The surface that this antibody Fv covers on the DUF6916 domain-containing protein from Burkholderiaceae runs from a helix near the N-terminus across several strands and their adjoining loops. It mixes exposed acidic side chains with nonpolar patches.

Target sequence: MSVLPTHDELVQLLGQVLTIETADEAALPLTQTRLTDAPAGLPMDSSYDCYLAHFELPANVRLPQDTYRFRVPDGRHWLLFVSPTRPLASGAGTLCAVIHRKKSDDQAATGLATPHA

Starting Fv, heavy (HC) and light (LC) variable domains: VH: EVQLLESGGGLVQPGGSLRLSCAASGFTFSSSRDSWVRQAPGKGLEWVSSIISSGGSTYYADSVKGRFTISRDNSKNTLYLQMNSLRAEDTAVYYCARHEYDDDDFGKVKHVWGQGTTVTVSS VL: QAVLTQPASLSASPGASASLTCTLRSGINVGKKIIYWYQQKPGSPPQYLLRYGSESLKQQGSGVPSRFSGSKDASANAGILLISGLQSEDEADYYCMILHSHGWVFGGGTKLTVL

Computed backbone of the complex, before any changes:
């Protein structure tokens, strides 16, 4: 099971092109996508972070609601459940993931800092 | 090529208001992240606010939150910054900046800055 | 504690190389950040030079000569802008920036003098 991205990892990737792949072991490439925004969401409780990831698709590409593998050029990847959202004015498709991530290990400040949004 | 032009700067007393505009010309249909960045005389760059053209999410620096409002009129391809409750420390050149994402060349991002408009807050 | 620290000034000779540092505050790992670099000449707006996260996450700005390059020094927790083959027109202020909490956080800038 892939670890979910932290909010800061998404913020660092704003504007970056990622590859969407099938979620299975074959990880077959489907399309490129661009991460355009990662706004904060409302967390379930104080042990969780909640944030969204908004993705733009290339012209004439549509993907249905499903879980896909999102791959960064540096090799990192995550399984994200996404839903289509309102297309851009240009007609380009979009996807949105809602991410609820449990704050891991409560926070030893050990030099592997994870900046908060 | 996209060009950005700011306007609306001027001299204003503390507690006053101004609205800055940033008009984009040469626009093609694309998504963008639009920002205001300011620079006080003799000082470095300070981010003020951003808006995402798709979805309209807005973000503010703590120093301006609650006093400034960023907005965008997509039909006019124009970015605005409404500045209320102005303080002497808001005195700066205000730049608009755009990270423009090309729908057809997916790896291409354009980073464009305007020439700036000057805001002076003085009693 | 400033989030990003840059030396206030740096001098180098024409034809030499300059290495401009951008040090992140303790607790922010340079390995997890994409470092953006901007050049600003007097009386002009900033201009985007490049960004560097890693060799697989980098971008040169349009029209920016290849003698400008980015890297990181993990032991110093710093981003690096290398300018080789220095020319007189490289005399400018240089700012680093990271995305942090959805905002832009700039360093204080380095004035590069080419003597």
């Amino acid at each position: 099971m892939s670890v979910l991205p932290t909010h800061d990892e998404l913020v660092q990737l704003l504007g970056q092109v990622l590859t969407i792949e099938t979620a299975d072991e074959a990880a077959l490439p489907l399309t490129q996508t661009r991460l355009t925004d990662a706004p904060a969401g409302l967390p379930m409780d104080s042990s969780y972070d909640c944030y969204l990831a908004h993705f733009e698709l290339p012209a004439n590409v549509r993907l249905p609601q499903d879980t896909y593998r999102f791959r960064v050029p540096d090799g990192r990847h995550w399984l994200l459940f996404v839903s289509p959202t309102r297309p851009l004015a240009s007609g380009a498709g979009t996807l949105c993931a809602v991410i609820h991530r449990k704050k891991s290990d409560d926070q030893a400040a050990t030099g592997l800092a994870t900046p908060h949004a | 090529e996209v060009q950005l032009l700011e306007s609306g700067g001027g001299l204003v007393q503390p507690g006053g208001s101004l609205r800055l505009s940033c008009a984009a010309s040469g626009f093609t249909f694309s998504s963008s992240r639009d920002s205001w960045v300011r620079q006080a005389p003799g000082k470095g760059l300070e981010w003020v606010s951003s808006i995402i053209s798709s979805g309209g999410s807005t973000y503010y620096a703590d120093s301006v939150k609650g006093r400034f409002t960023i907005s965008r009129d997509n039909s006019k391809n124009t970015l605005y910054l409404q500045m209320n409750s102005l303080r002497a420390e808001d005195t700066a050149v205000y730049y608009c900046a755009r990270h423009e994402y090309d729908d057809d060349d997916f790896g291409k991002v354009k980073h464009v800055w305007g020439q700036g408009t000057t805001v002076t807050v003085s009693s | 504690q400033a989030v990003l620290t840059q030396p206030a000034s740096l001098s180098a000779s024409p034809g030499a190389s300059a290495s401009l540092t951008c040090t992140l505050r303790s607790g922010i790992n340079v390995g997890k950040k994409i470092i953006y670099w901007y050049q600003q000449k007097p009386g002009s707006p900033p201009q985007y030079l490049l960004r560097y996260g890693s060799e697989s996450l980098k971008q040169q700005g349009s029209g920016v000569p290849s003698r400008f390059s980015g890297s990181k020094d993990a032991s110093a927790n710093a981003g690096i802008l290398l300018i080789s083959g220095l020319q007189s027109e490289d005399e400018a202020d240089y700012y680093c920036m990271i995305l942090h909490s959805h905002g832009w956080v700039f360093g204080g800038g380095t004035k590069l003098t080419v003597l």

Every structure and binding outcome here comes from computational prediction, not measurement. Numbering is sequential along each chain. Binder residues carry HC or LC, and unprefixed residues are the target's.

At the start, CDR-H2 gathers around target Asp37, HC Tyr101 and HC Phe106 of CDR-H3 lie against the strands around Arg34, and the light chain meets the helix and the loop containing Pro73. Each mutant is built on the current lead, initially this design, and compared with it.

The mutant with HC Lys108Asp and LC His100Gln is predicted to outbind the starting design. HC Lys108 only grazes Arg34, neither new residue holds a steady contact, and HC Phe106 loses its backbone hydrogen bond to Arg34. Removing a positive charge near that arginine may help, but the contacts do not explain the gain. Both substitutions are carried forward.

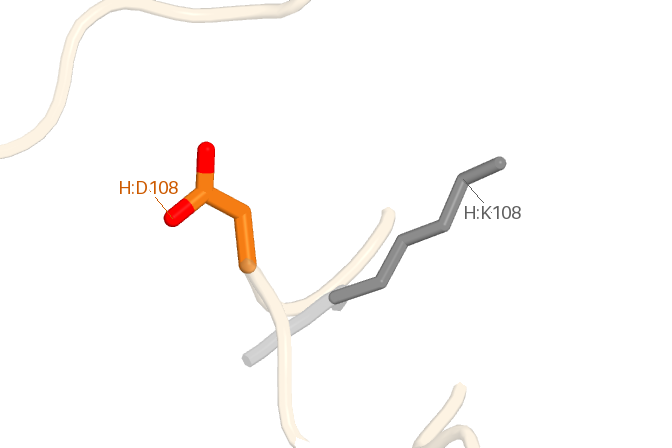
HC Lys108Asp, with no target residue near enough to draw; close-ups show the old side chain in gray, the new in orange and target residues in blue. In every panel, a dashed line is a polar contact in that particular model; a bond that most other predictions lack is treated as absent in the text.

The modeled complex suggests that HC Ser57Thr with HC Gly107Thr greatly loosens binding, so the current lead stands. HC Thr57 keeps the hydrogen bond to Asp37 and adds packing, but HC Thr107 loses the glycine's backbone bond to Arg34, and HC Tyr101 leaves Thr36. New CDR-L1 contacts with Gln12 and Gln16 do not compensate. CDR-H3 may need glycine's flexibility, though neither substitution is tested alone.

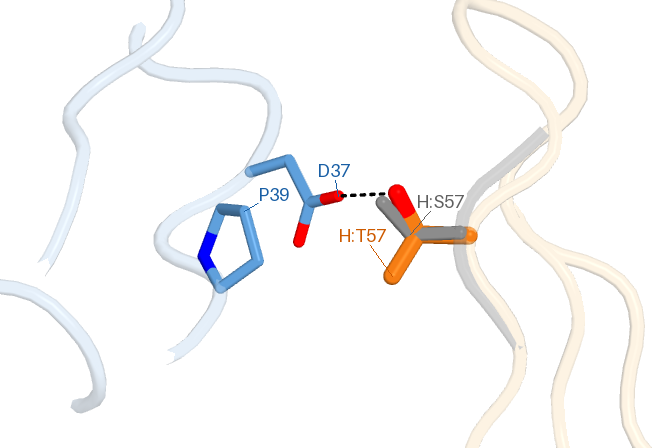
HC Ser57Thr beside target Asp37 and Pro39.

LC Leu99Trp: a far worse binder in prediction, and it is dropped. The leucine, in CDR-L3, hydrogen bonds through its backbone to Gln12 on the helix. With tryptophan the complex cannot be modeled reliably, so poor accommodation of the broad, rigid ring is only a guess.

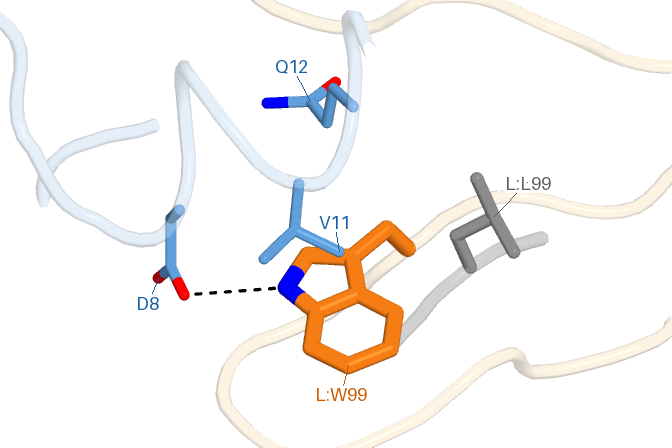
LC Leu99Trp with target Asp8, Val11 and Gln12.

Swap in HC Gly55Thr and the predicted binding ends up stronger. The glycine in CDR-H2 has no lasting contact, whereas threonine hydrogen bonds to Asp37 and rests against both Asp37 and His54. Its hydroxyl suits a carboxylate, and its methyl group probably fills unused space. This mutant becomes the current lead.

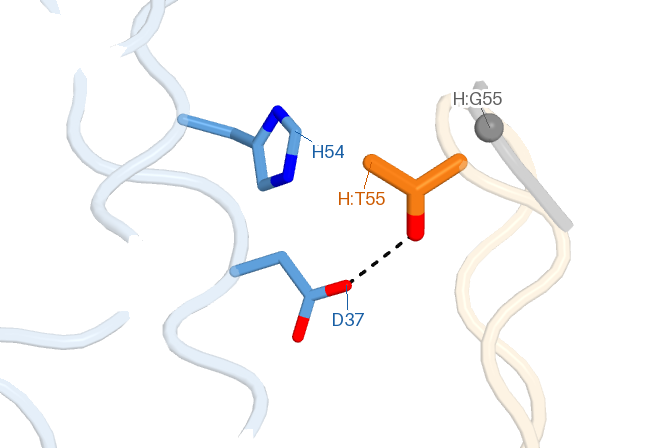
HC Gly55Thr with target Asp37 and His54.

With HC Tyr59Leu included, the binder is expected to track the current lead closely. The tyrosine's hydrogen bond to Asp37 disappears, while LC Leu99 gains contact with Leu14. That bond seems dispensable, perhaps because HC Thr55 and HC Ser57 also serve the carboxylate. The tyrosine stays.

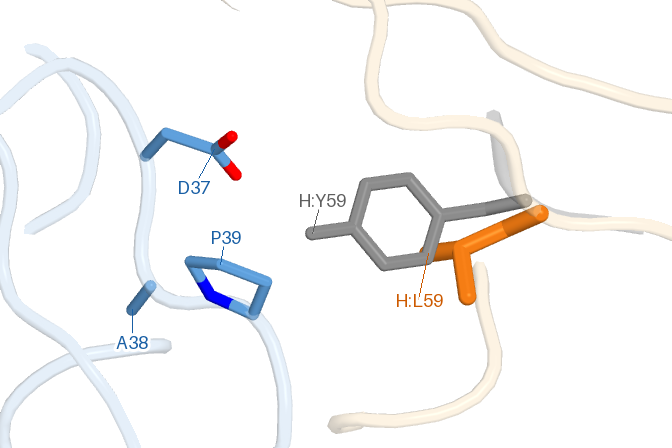
HC Tyr59Leu near target Asp37, Ala38 and Pro39.

The binder with HC Ile52Arg is predicted to underperform the current lead and is set aside. Isoleucine simply leans on Asp37. Arginine keeps that contact and adds hydrogen bonds and packing with Thr36, plus a salt bridge to Glu56, while HC Asp103 no longer sits close to that glutamate. These apparently favorable contacts do not explain the loss; stripping water from the charged group may cost more than they repay.

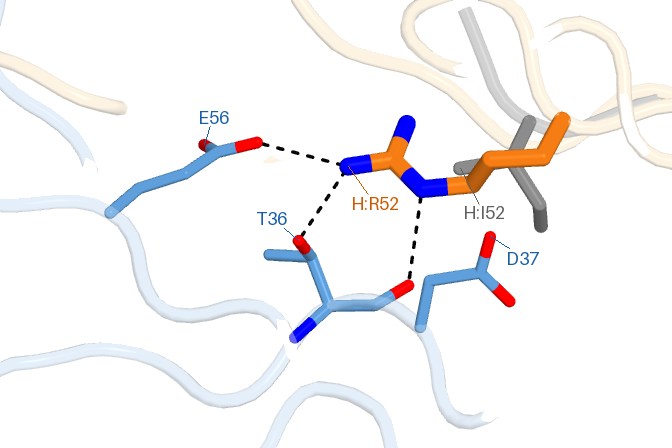
HC Ile52Arg with target Thr36, Asp37 and Glu56.

Modeling suggests that HC Ile52Leu with HC Phe106Ile loosens binding, and neither is kept. HC Leu52 still touches Asp37. HC Ile106 retains Gln32, Thr33, Arg34 and Pro58 and makes a backbone bond to Arg34, but loses the ring's reach to Val17, Glu56 and Leu57. That smaller footprint is the likelier cause.

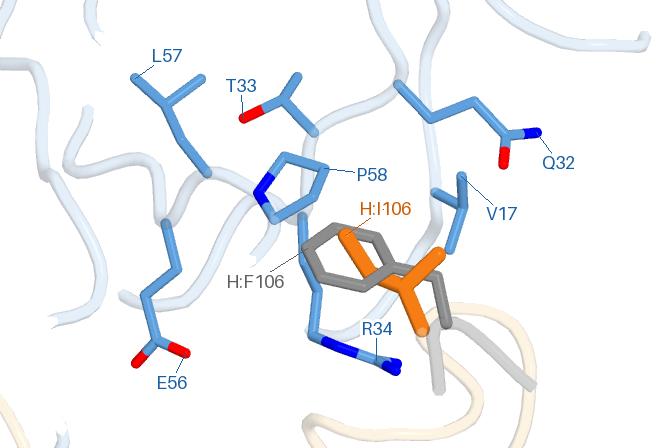
HC Phe106Ile among target Val17, Gln32, Thr33, Arg34, Glu56, Leu57 and Pro58.

HC Phe29Trp with HC Ser57Lys: a worse predicted binder, so the current lead is unchanged. The tryptophan gives up the phenylalanine's contact with Ala89. The lysine trades a hydrogen bond to Asp37 for packing against Pro39, and HC Thr55 also lets go of Asp37. No salt bridge replaces those bonds, though either substitution could be responsible for the decline.

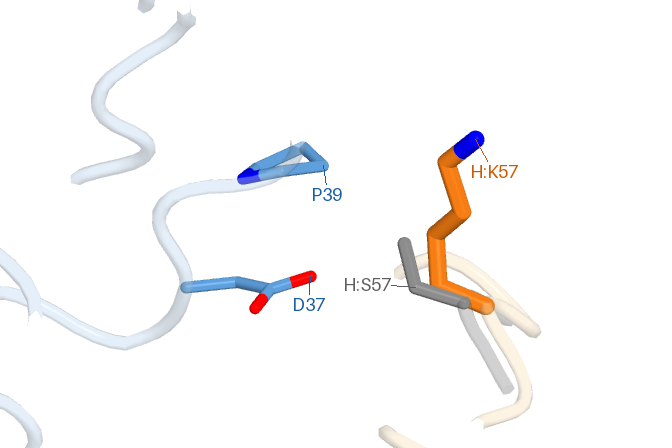
HC Ser57Lys beside target Asp37 and Pro39.

Swap in HC Ser54Thr and HC Tyr59Asp and the binder comes out weaker in the model. HC Thr54 settles against Leu88, which the serine only brushes, while HC Asp59 loses the bond to Asp37. Leucine loses that bond without penalty, so a negative charge near Asp37 is a more plausible cause, although the threonine is not cleared. Both are dropped.

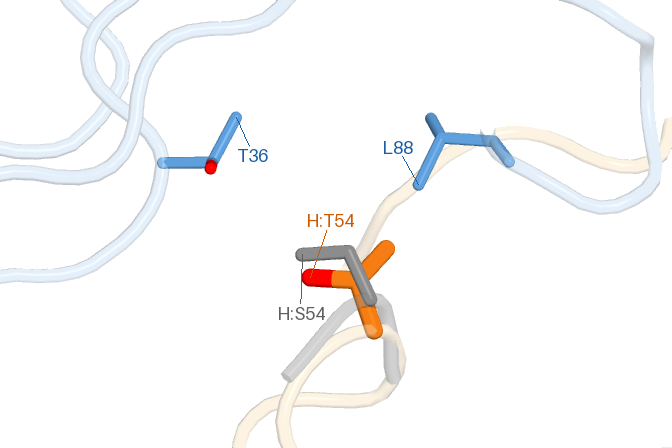
HC Ser54Thr with target Thr36 and Leu88.

As long as HC Tyr59Thr and HC Phe106Asn are both included, the binder is expected to trail the current lead, which stands. Neither new residue holds on to the target, and HC Asp103 loses a hydrogen bond to Ser90, although HC Asp102 gains a backbone bond to Arg34. A small polar amide probably cannot replace the phenyl ring's broad packing across the strands.

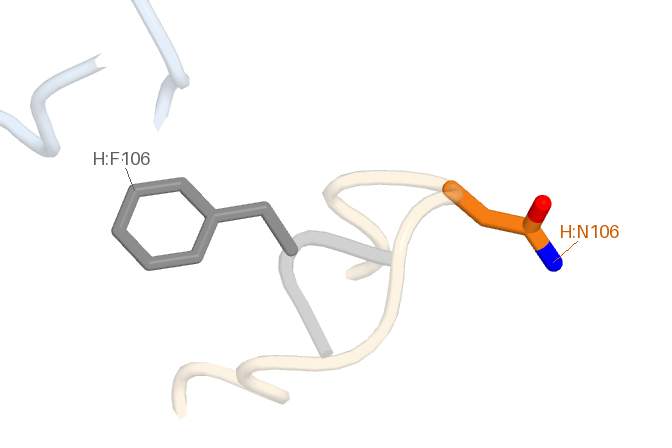
HC Phe106Asn, with the old binder laid onto the new pose and no target residue near enough to draw.

The mutant with HC Phe29Thr and LC Leu57Tyr is predicted to underperform the current lead and is not kept. The HC contact with Ala89 is lost again. In CDR-L2, tyrosine keeps the leucine's contacts with Gln16 and Pro73 but exchanges Val72 for Leu13. Either change in nonpolar packing could account for the result.

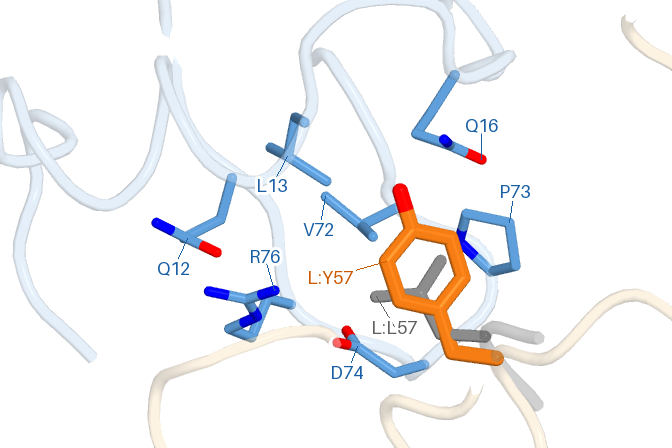
LC Leu57Tyr among target Gln12, Leu13, Gln16, Val72, Pro73, Asp74 and Arg76.

The modeled complex points to looser binding with HC Ile52Phe and LC Leu57Asn, so both are left out. HC Phe52 touches Leu14 as well as Asp37, while LC Asn57 replaces the leucine's packing with a hydrogen bond to Gln16. Elsewhere, HC Tyr59 and HC Asp103 lose their hydrogen bonds and HC Asp102 gains a backbone bond to Arg34. Uncovering Val72 and Pro73 is one plausible cost.

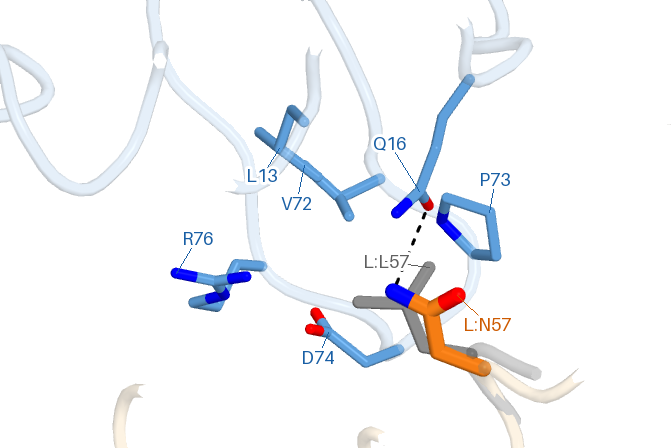
LC Leu57Asn among target Leu13, Gln16, Val72, Pro73, Asp74 and Arg76.

HC Asp103Gln with LC His102Tyr: essentially no change in predicted binding. The aspartate bonds to Ser90 but sits near the like charge of Glu56. Glutamine instead hydrogen bonds to Glu56, pairs backbones with Ala59 and touches Leu88 and Ala92, and HC Ser54 also bonds to Glu56. LC Tyr102, however, loses the histidine's packing against His7. Gains and losses may cancel, and neither substitution is adopted.

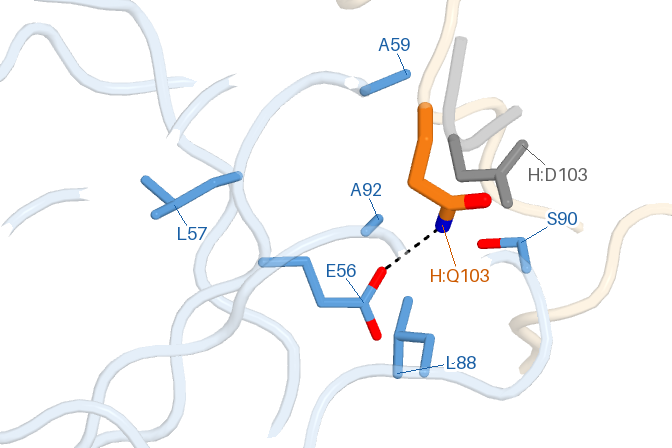
HC Asp103Gln with target Glu56, Leu57, Ala59, Leu88, Ser90 and Ala92.

Swap in HC Tyr101His and LC Ser56Met and the mutant is computed to bind much like the current lead, which stays. Histidine keeps Arg34 and gains a hydrogen bond to Glu56, but gives up Gly15 and Thr36. Methionine extends the serine's contact with Asp74 to Pro73. The added contacts may offset the smaller ring.

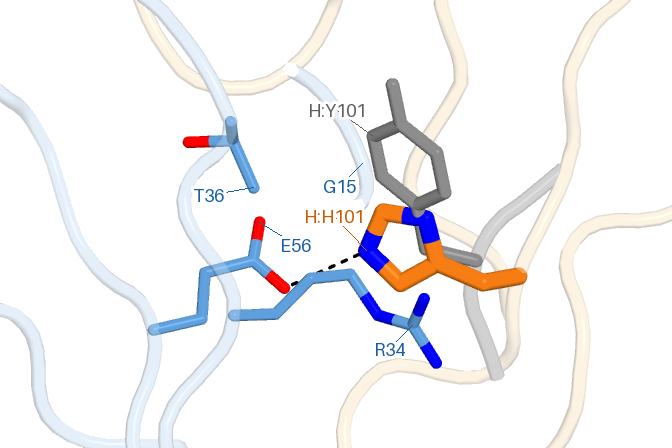
HC Tyr101His with target Gly15, Arg34, Thr36 and Glu56.

With LC Ser54Arg included, the binder is expected to fall behind the current lead. Arginine packs and forms a salt bridge with Asp74, which serine hardly reaches, but LC Leu57 loses Val72 and HC Asp103 loses its bond to Ser90. The ion pair may be worth less than the fit it disturbs, and the serine stays.

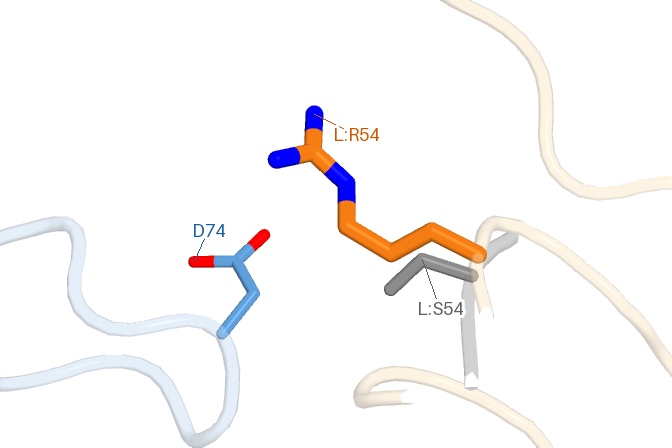
LC Ser54Arg beside target Asp74.

The binder with HC Asp103Ser roughly matches the current lead in prediction and is not adopted. Serine removes the like charge next to Glu56, which it only skims, and also forfeits the bond to Ser90. Either these effects balance or neither matters much.

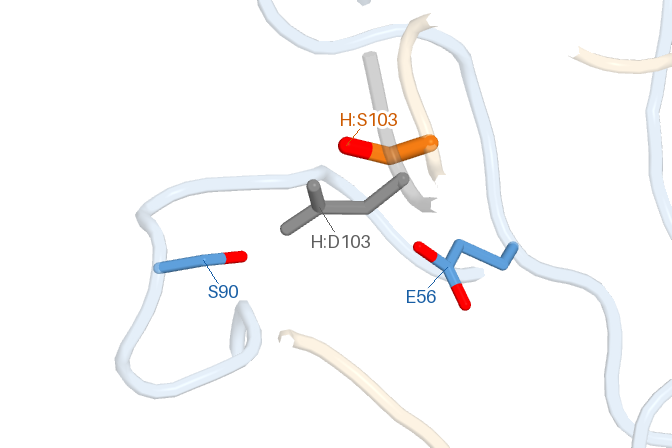
HC Asp103Ser with target Glu56 and Ser90.

The modeled complex suggests that HC Arg33Glu with LC Leu99Arg tightens binding, and both are carried forward. HC Glu33 loses the arginine's glancing contact with Leu14, and HC Asp103 releases Ser90. LC Arg99 keeps the backbone bond to Gln12 and adds packing against Val11 and Leu14, with no salt bridge. Its flexible chain may lie along the helix in a way tryptophan cannot, though the credit belongs to the pair.

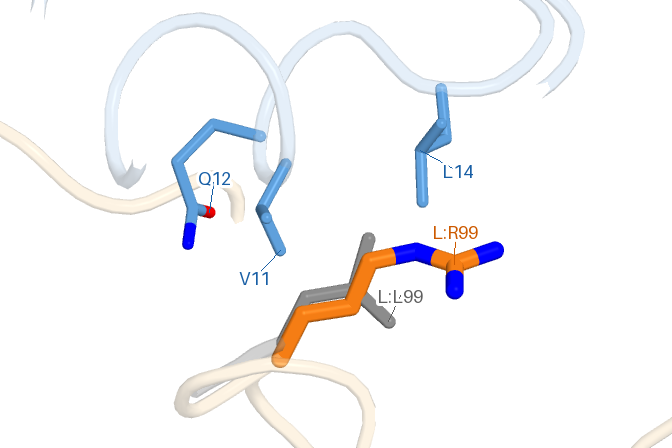
LC Leu99Arg with target Val11, Gln12 and Leu14.

This mutant is the best of the series, with a confidently modeled interface and far better predicted binding than the start. It carries HC Arg33Glu, HC Gly55Thr, HC Lys108Asp, LC Leu99Arg and LC His100Gln.

Final sequence: VH: EVQLLESGGGLVQPGGSLRLSCAASGFTFSSSEDSWVRQAPGKGLEWVSSIISSTGSTYYADSVKGRFTISRDNSKNTLYLQMNSLRAEDTAVYYCARHEYDDDDFGDVKHVWGQGTTVTVSS VL: QAVLTQPASLSASPGASASLTCTLRSGINVGKKIIYWYQQKPGSPPQYLLRYGSESLKQQGSGVPSRFSGSKDASANAGILLISGLQSEDEADYYCMIRQSHGWVFGGGTKLTVL

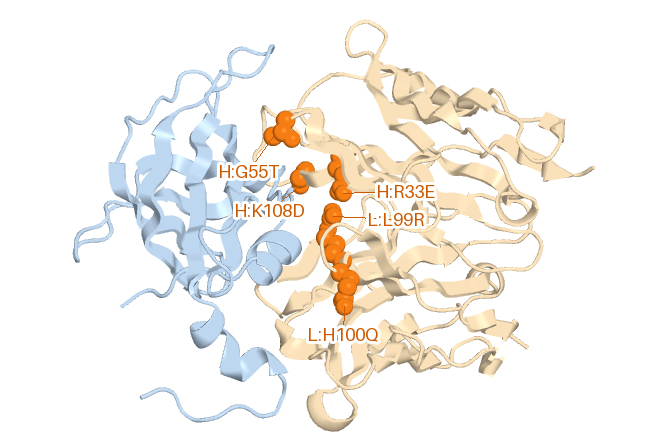
The whole final complex, with the target in pale blue, the binder in pale orange and side chains that differ from the start as orange spheres.

Against this target, the predictions favor small hydroxyl side chains around Asp37: HC Thr55, the only gain traced to a single substitution, alongside HC Ser57, with HC Ile52 packing nearby. On the helix they favor a long, flexible side chain such as LC Arg99, tested together with HC Glu33, and they likewise prefer HC Asp108 together with LC Gln100. Paired substitutions also argue for keeping aromatic HC Phe106 across the strands, HC Gly107 beside it, HC Phe29, and aliphatic LC Leu57 against Val72 and Pro73. HC positions 59, 101 and 103 show some latitude.

The predictions disfavor tryptophan at LC 99 and arginine at HC 52 or LC 54, and, less certainly, charged residues at HC 57 or HC 59. Despite the target's exposed carboxylates, both mutants that add a salt bridge are predicted to bind worse, so the models favor close packing and neutral hydrogen bond donors that leave neighboring contacts intact.